# Swaps in a minibinder against an Arcobacter restriction endonuclease

The target is a restriction endonuclease from an unclassified Arcobacter.

Target sequence: MYNCSNIVIDFEVKVYEKVDSSDKYLDLLVYELEKPDNKYAIEFKAPMKSASGNSNQTKTRKKIYKDIARLSYLKEHNKHIINGYFFMITDEKPYFNASTKRDNTFNTSNGHSGNLSSFRNHYKLKNTFNFDFIWENIDENSIVGKFAWLKCIKV

Starting binder: STIFIAILAALFAKAMGRGTYEKPKEKAKSPEDLVKLMEEYAEKDPRKLKMFKIMKKQVDDLEKE

Structure prediction before any mutation:
Amino acid sequence: MYNCSNIVIDFEVKVYEKVDSSDKYLDLLVYELEKPDNKYAIEFKAPMKSASGNSNQTKTRKKIYKDIARLSYLKEHNKHIINGYFFMITDEKPYFNASTKRDNTFNTSNGHSGNLSSFRNHYKLKNTFNFDFIWENIDENSIVGKFAWLKCIKV
Amino acid sequence: STIFIAILAALFAKAMGRGTYEKPKEKAKSPEDLVKLMEEYAEKDPRKLKMFKIMKKQVDDLEKE
């Protein structure tokens, strides 16, 4: 039968101050109070269409890679953070549809394999890895009330 | 597991808060209680219910790995 655990959920945690002069905050930090050396760092993006139009997709795609790089930074430089997860949900097709642009540095299209080479030096990453953008719910015939979501990227 | 249910709760709270948000409860009595509260909140709005189900699936898949 289940025992009650003391879970800590912290939002907007200042963890990047040594590597970023602005934008120093992690979205979510989650851990069991009894296991403070086993923390989960989570970054989340949910760009959505608004009445004024689409999100800034070029800037956001770079921020997606930045978020993944920053999670890798935490895992390498903070011994208490053992897992990093990146989640994303959007209703804007340009994030998951194939790009016609020649510069694929921050490509998030479905099936693309990305890496952290553009951020390696800035975030002092010793290890890099390839990660796949696998989008779900992108082949729907109806778009009303629908989301596409990224298969979670684990660092 | 308890930690993954807490992750689900945090993601759902973040998605609902849109920018500024209040911290969720610091403690939960059980994972079942937390899931039940999320479901009760989500049932008020079909769009929220769909988001909850998507997030739950993602977290469940992550736990299996």

Every structure and outcome here comes from computational prediction, with nothing measured in an assay.

## Trial 1

Problem: Which direction does predicted binding move with L11S, Y21N and M51F in the starting binder, our first reference?

Solution: Sharply downward. Beforehand, L11 rests on target F44 and F87, Y21 on target F11, and M51 on target F147. Afterward, the binder cannot be placed reliably. Making two hydrophobic contacts polar is a plausible cause, though no swap is tested alone. The reference stays.

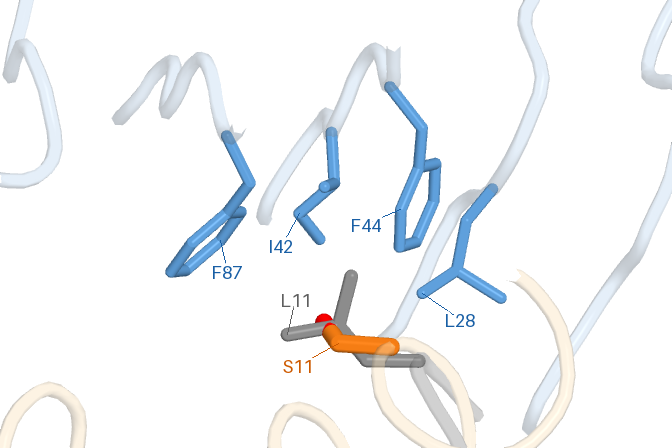
L11S beside target F44 and F87, with the old side chain gray, the new one orange and target residues blue. Dashes in these pictures mark polar contacts in a single prediction; only those that persist from model to model count as bonds in the text.

## Trial 2

Problem: Predicted gain, loss or no change from R47D?

Solution: No real change, so the reference stays. R47 lies against target F147, which aspartate only grazes. That contact appears dispensable.

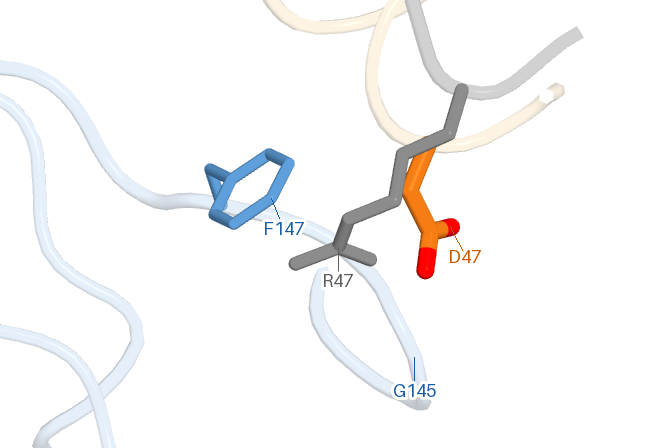
R47D near target G145 and F147.

## Trial 3

Problem: Is predicted binding lost with I7R?

Solution: Yes, it declines steeply, and I7 stays. This first-helix isoleucine nestles against target V30, Y40 and I42, whereas arginine yields no dependable pose. The hydrophobic patch probably cannot accommodate a long, charged side chain.

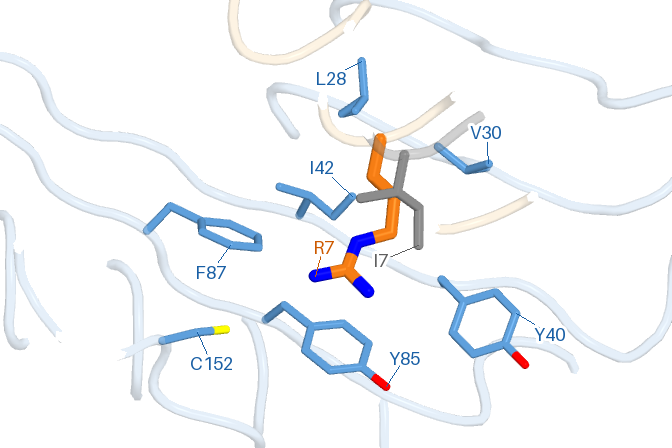
I7R among target V30, Y40 and I42.

## Trial 4

Problem: Which direction does modelled binding move with A6M?

Solution: Nowhere much, so A6 stays. Methionine keeps alanine's contacts with target I7 and I9 and adds target Y2 and C4. However, the binder shifts, separating its L11 from target F44 and its Y21 from target F11. The gains and losses may cancel.

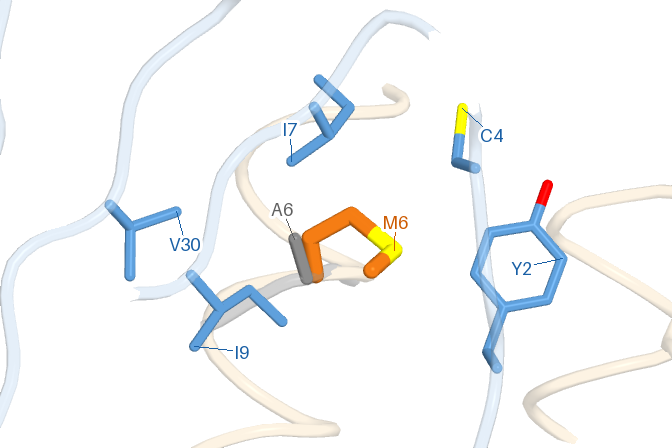
A6M with target Y2, C4, I7 and I9.

## Trial 5

Problem: Predicted gain, loss or no change from A6G?

Solution: A large gain, making this the reference. Alanine presses on target I7 and I9, while glycine only skims them and target V30. The binder shifts: its I3 meets target E32, its I7 target Y85, and its A10 target I9, although L11 leaves target F44 and R47 eases off target F147. Removing a nonpolar side chain here may let the first helix settle more favorably on the target's strands.

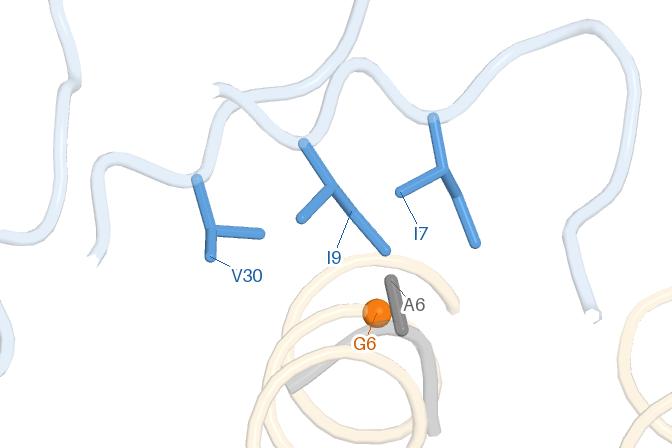
A6G facing target I7, I9 and V30.

## Trial 6

Problem: Is predicted binding lost with K14R, R47L and K50S?

Solution: No, it is roughly preserved, and the reference stays. R14 keeps lysine's contacts with target L28 and F44 and adds a salt bridge to target D27. Target F147 gains packing from binder position 47 but loses most of it from position 50, possibly an even trade.

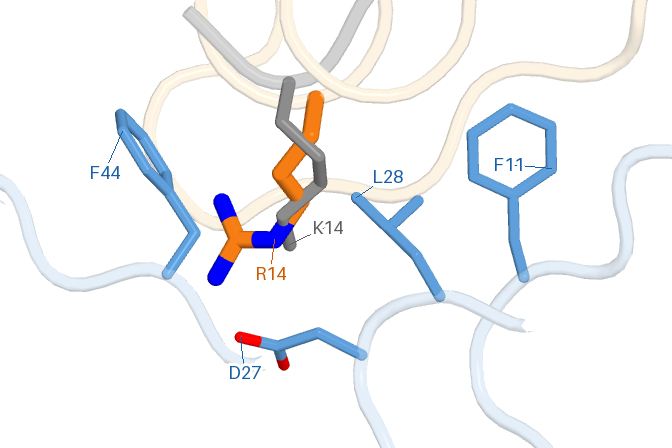
K14R near target D27, L28 and F44.

## Trial 7

Problem: Which direction does computed binding move with K25R, K50Q and D61E?

Solution: Upward, and all three enter the reference. Q50 keeps lysine's contact with target F147 and adds G145 in the same loop. Neither residue at 25 holds a steady contact, and E61 brings its negative charge near target E136.

Elsewhere, binder I7, L11 and R18 gain target F87, F44 and F11 respectively, while other contacts lapse, including binder K14 with target F44. Neutral glutamine may suit the loop, but the credit cannot be separated.

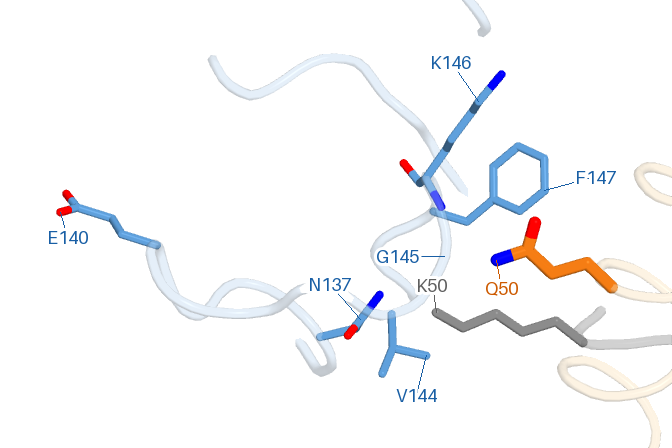
K50Q beside target G145, K146 and F147.

## Trial 8

Problem: Predicted gain, loss or no change from R18I, E26V and I54V?

Solution: Loss, so none is kept. I18 gives up arginine's contact with target F11. Where I54 reaches target I89, F147 and W149, the shorter valine retains only W149. Unlike the nearly idle glutamate, V26 touches target I9 and F11 and forms a backbone hydrogen bond with that I9. Thinner packing at 18 and 54 may outweigh this addition.

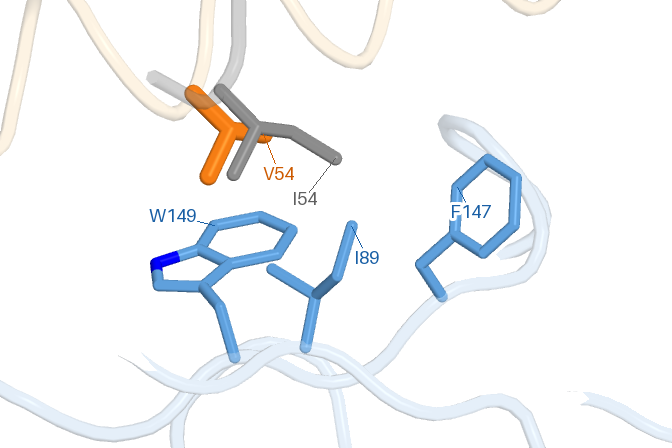
I54V against target I89, F147 and W149.

## Trial 9

Problem: Is modelled binding lost with G6S?

Solution: No, it holds about level, and G6 stays. Serine rests on target I7, which glycine only brushes. Since serine is tolerated, size alone seems not to explain glycine's advantage over alanine.

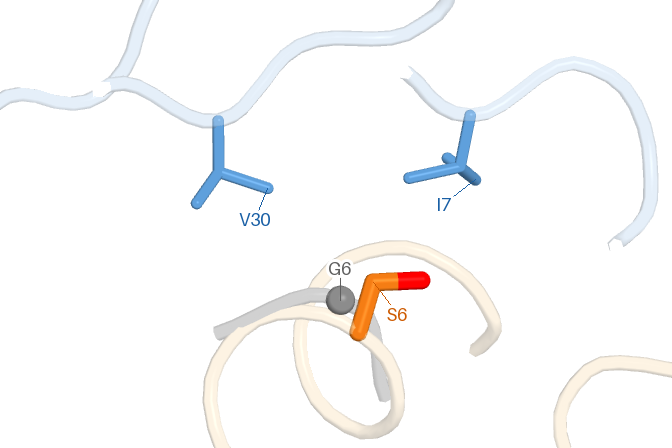
G6S near target I7 and V30.

## Trial 10

Problem: Which direction does predicted binding move with I3T?

Solution: It stays about flat, and I3 remains. Isoleucine covers target V30, Y31 and Y40. Threonine keeps Y40 and hydrogen-bonds to target E32, perhaps repaying the lost packing.

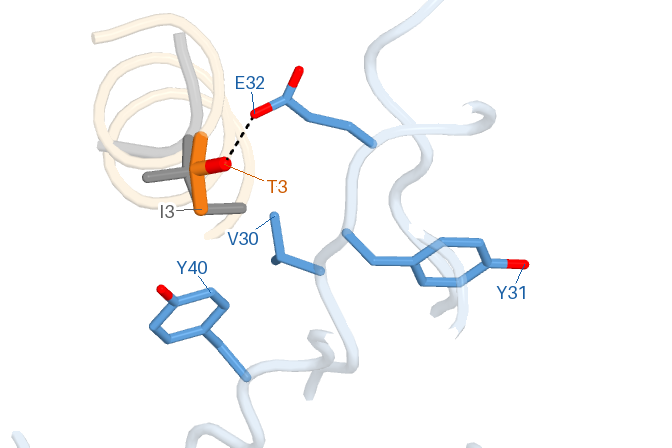
I3T with target V30, Y31, E32 and Y40.

## Trial 11

Problem: Predicted gain, loss or no change from M55L?

Solution: Gain, and L55 joins the reference. Both side chains reach from the fourth helix to target F44 and I89, and binder K14 now regains F44. Leucine, being less flexible, may fill the same hydrophobic space at a smaller cost in lost motion.

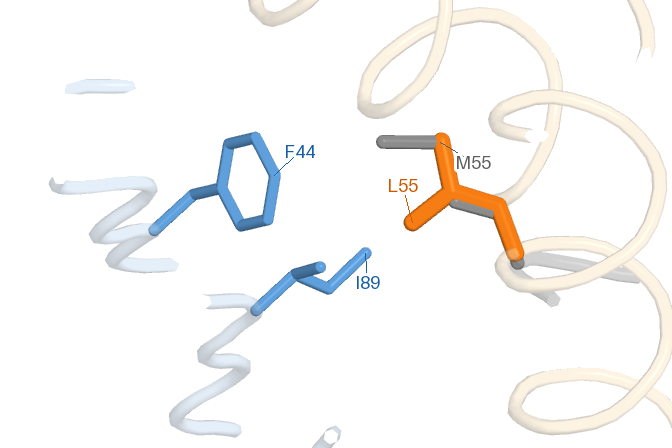
M55L against target F44 and I89.

## Trial 12

Problem: Is computed binding lost with M51I?

Solution: Yes, it declines, so M51 stays. Methionine touches target I89, whereas isoleucine touches target F147 instead. A side chain that branches next to the backbone may lack the reach for I89.

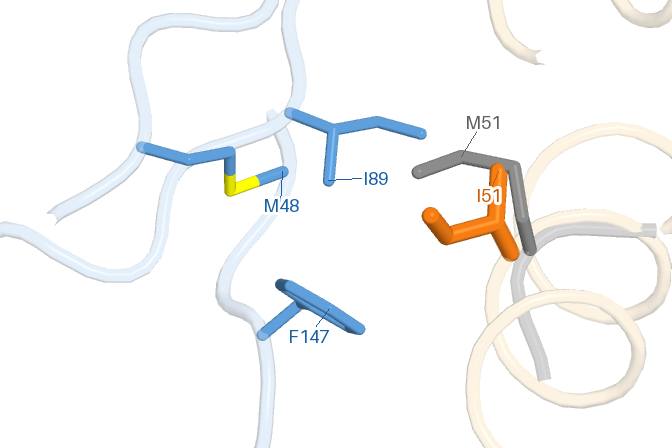
M51I near target M48, I89 and F147.

## Trial 13

Problem: Which direction does predicted binding move with E65L?

Solution: Essentially nowhere, and E65 stays. Neither side chain at the binder's tail engages the target consistently, which probably explains the indifference.

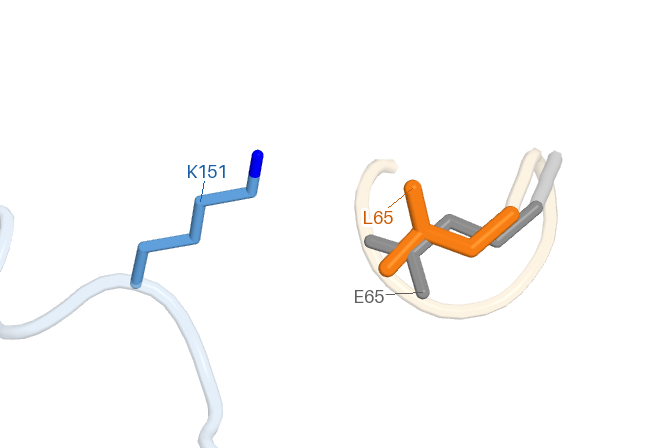
E65L with target K151.

## Trial 14

Problem: Predicted gain, loss or no change from A28F?

Solution: A large loss, so A28 stays. This loop alanine grazes target Y2 and C4. Phenylalanine leans on C4, but binder T2 loses target E32 and binder Y21 loses target I9. The bulky ring may disturb nearby packing, though the contacts hardly explain so large a drop.

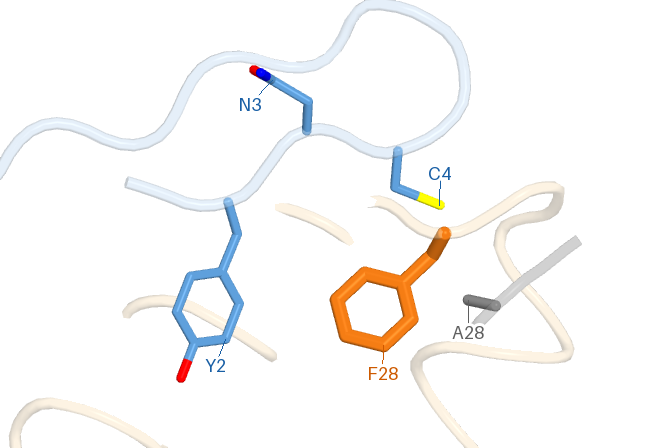
A28F beside target Y2, N3 and C4.

## Trial 15

Problem: Is predicted binding lost with P24L, R47D and L62I?

Solution: No, it improves, and all three enter the reference. Position 24 makes no lasting contact either way, and I62 keeps leucine's partners, target Y85 and C152. Where R47 only skims target F147, D47 rests on it and forms a salt bridge with target K146. Binder K14 also pairs with target E12, although binder I54 loses F147.

The charge pairs may help, but R47D alone changes little in trial 2, so any benefit from it would seem to depend on other swaps.

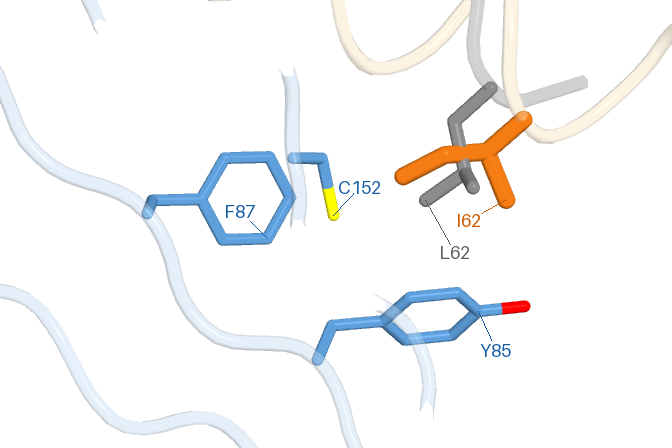
L62I near target Y85, F87 and C152.

## Trial 16

Problem: Which direction does modelled binding move with M51W?

Solution: It stays about level, and M51 remains. Tryptophan keeps methionine's contacts with target I89 and F147 and adds target F44, A46 and M48. Meanwhile binder L55 loses F44 and binder K14 loses target L28, so the ring may displace as much as it contributes.

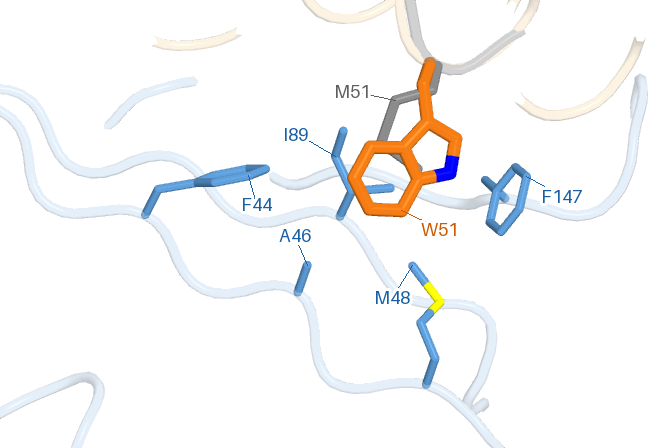
M51W among target F44, A46, M48, I89 and F147.

## Trial 17

Problem: Predicted gain, loss or no change from R18Y?

Solution: No appreciable change, so R18 stays. Tyrosine preserves arginine's contact with target F11 and adds packing and a hydrogen bond with target E12. That bond may merely replace one to water.

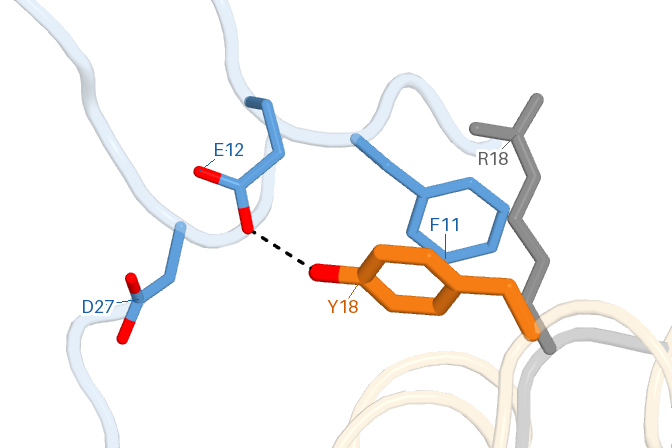
R18Y beside target F11 and E12.

## Trial 18

Problem: Is predicted binding lost with I62L?

Solution: No, it is about the same, and I62 stays. Both residues touch target Y85 and C152, and leucine adds target F87. This reversal suggests that L62I contributes little to the gain in trial 15.

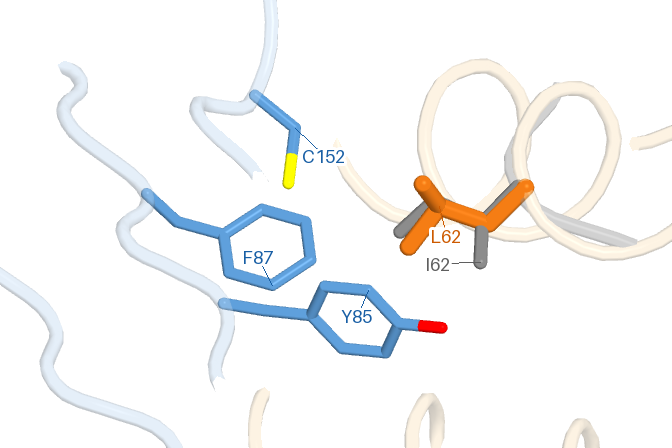
I62L against target Y85, F87 and C152.

## Trial 19

Problem: Which direction does computed binding move with R18T?

Solution: Nowhere notable, so R18 remains. Threonine touches target F11, as arginine and tyrosine do, suggesting that this contact needs neither charge nor a ring.

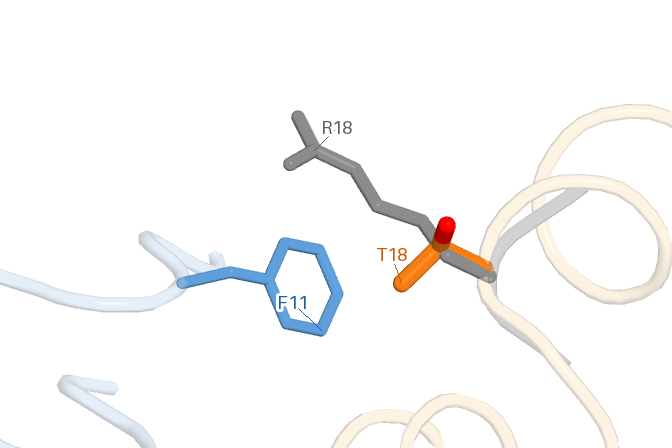
R18T beside target F11.

## What this target wants

The best design is the reference from trial 15, predicted to bind far better than the start, with a confidently modelled interface. It carries A6G, P24L, K25R, R47D, K50Q, M55L, D61E and L62I.

Final binder: STIFIGILAALFAKAMGRGTYEKLREKAKSPEDLVKLMEEYAEKDPDKLQMFKILKKQVDEIEKE

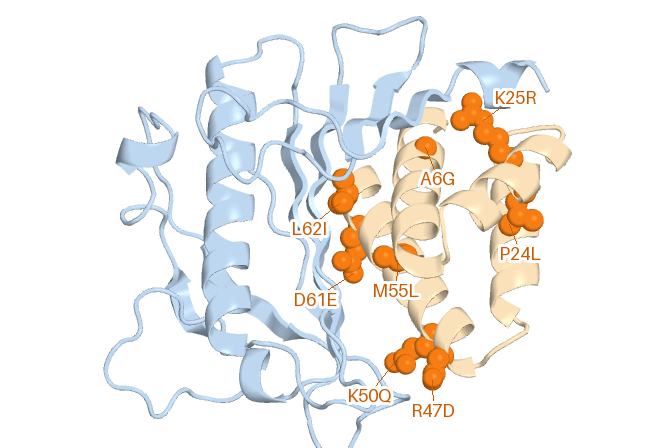
The final complex, with the target pale blue, the binder pale orange and side chains that differ from the start as orange spheres.

The predictions favor hydrophobic faces on the binder's first and fourth helices, laid across the target's strands. In the first, I7 covers target V30, Y40 and I42, and L11 covers target F44 and F87, with glycine or serine preferred at 6. In the fourth, they favor leucine at 55, methionine or tryptophan at 51 to reach target I89, and probably isoleucine at 54 against target I89 and W149. Either leucine or isoleucine serves at 62.

Around this core, the best model pairs binder K14 with target E12 and binder D47 with target K146, while binder Q50 hydrogen-bonds to the backbone of target V144, K146 and F147. None of these is shown to help on its own. Binder positions 3, 18 and 65 tolerate some variety.

The predictions argue against arginine at 7, a bulky ring at 28 and isoleucine at 51. Less certainly, because those swaps come in groups, they also disfavor making 11 and 21 small and polar or shortening 54.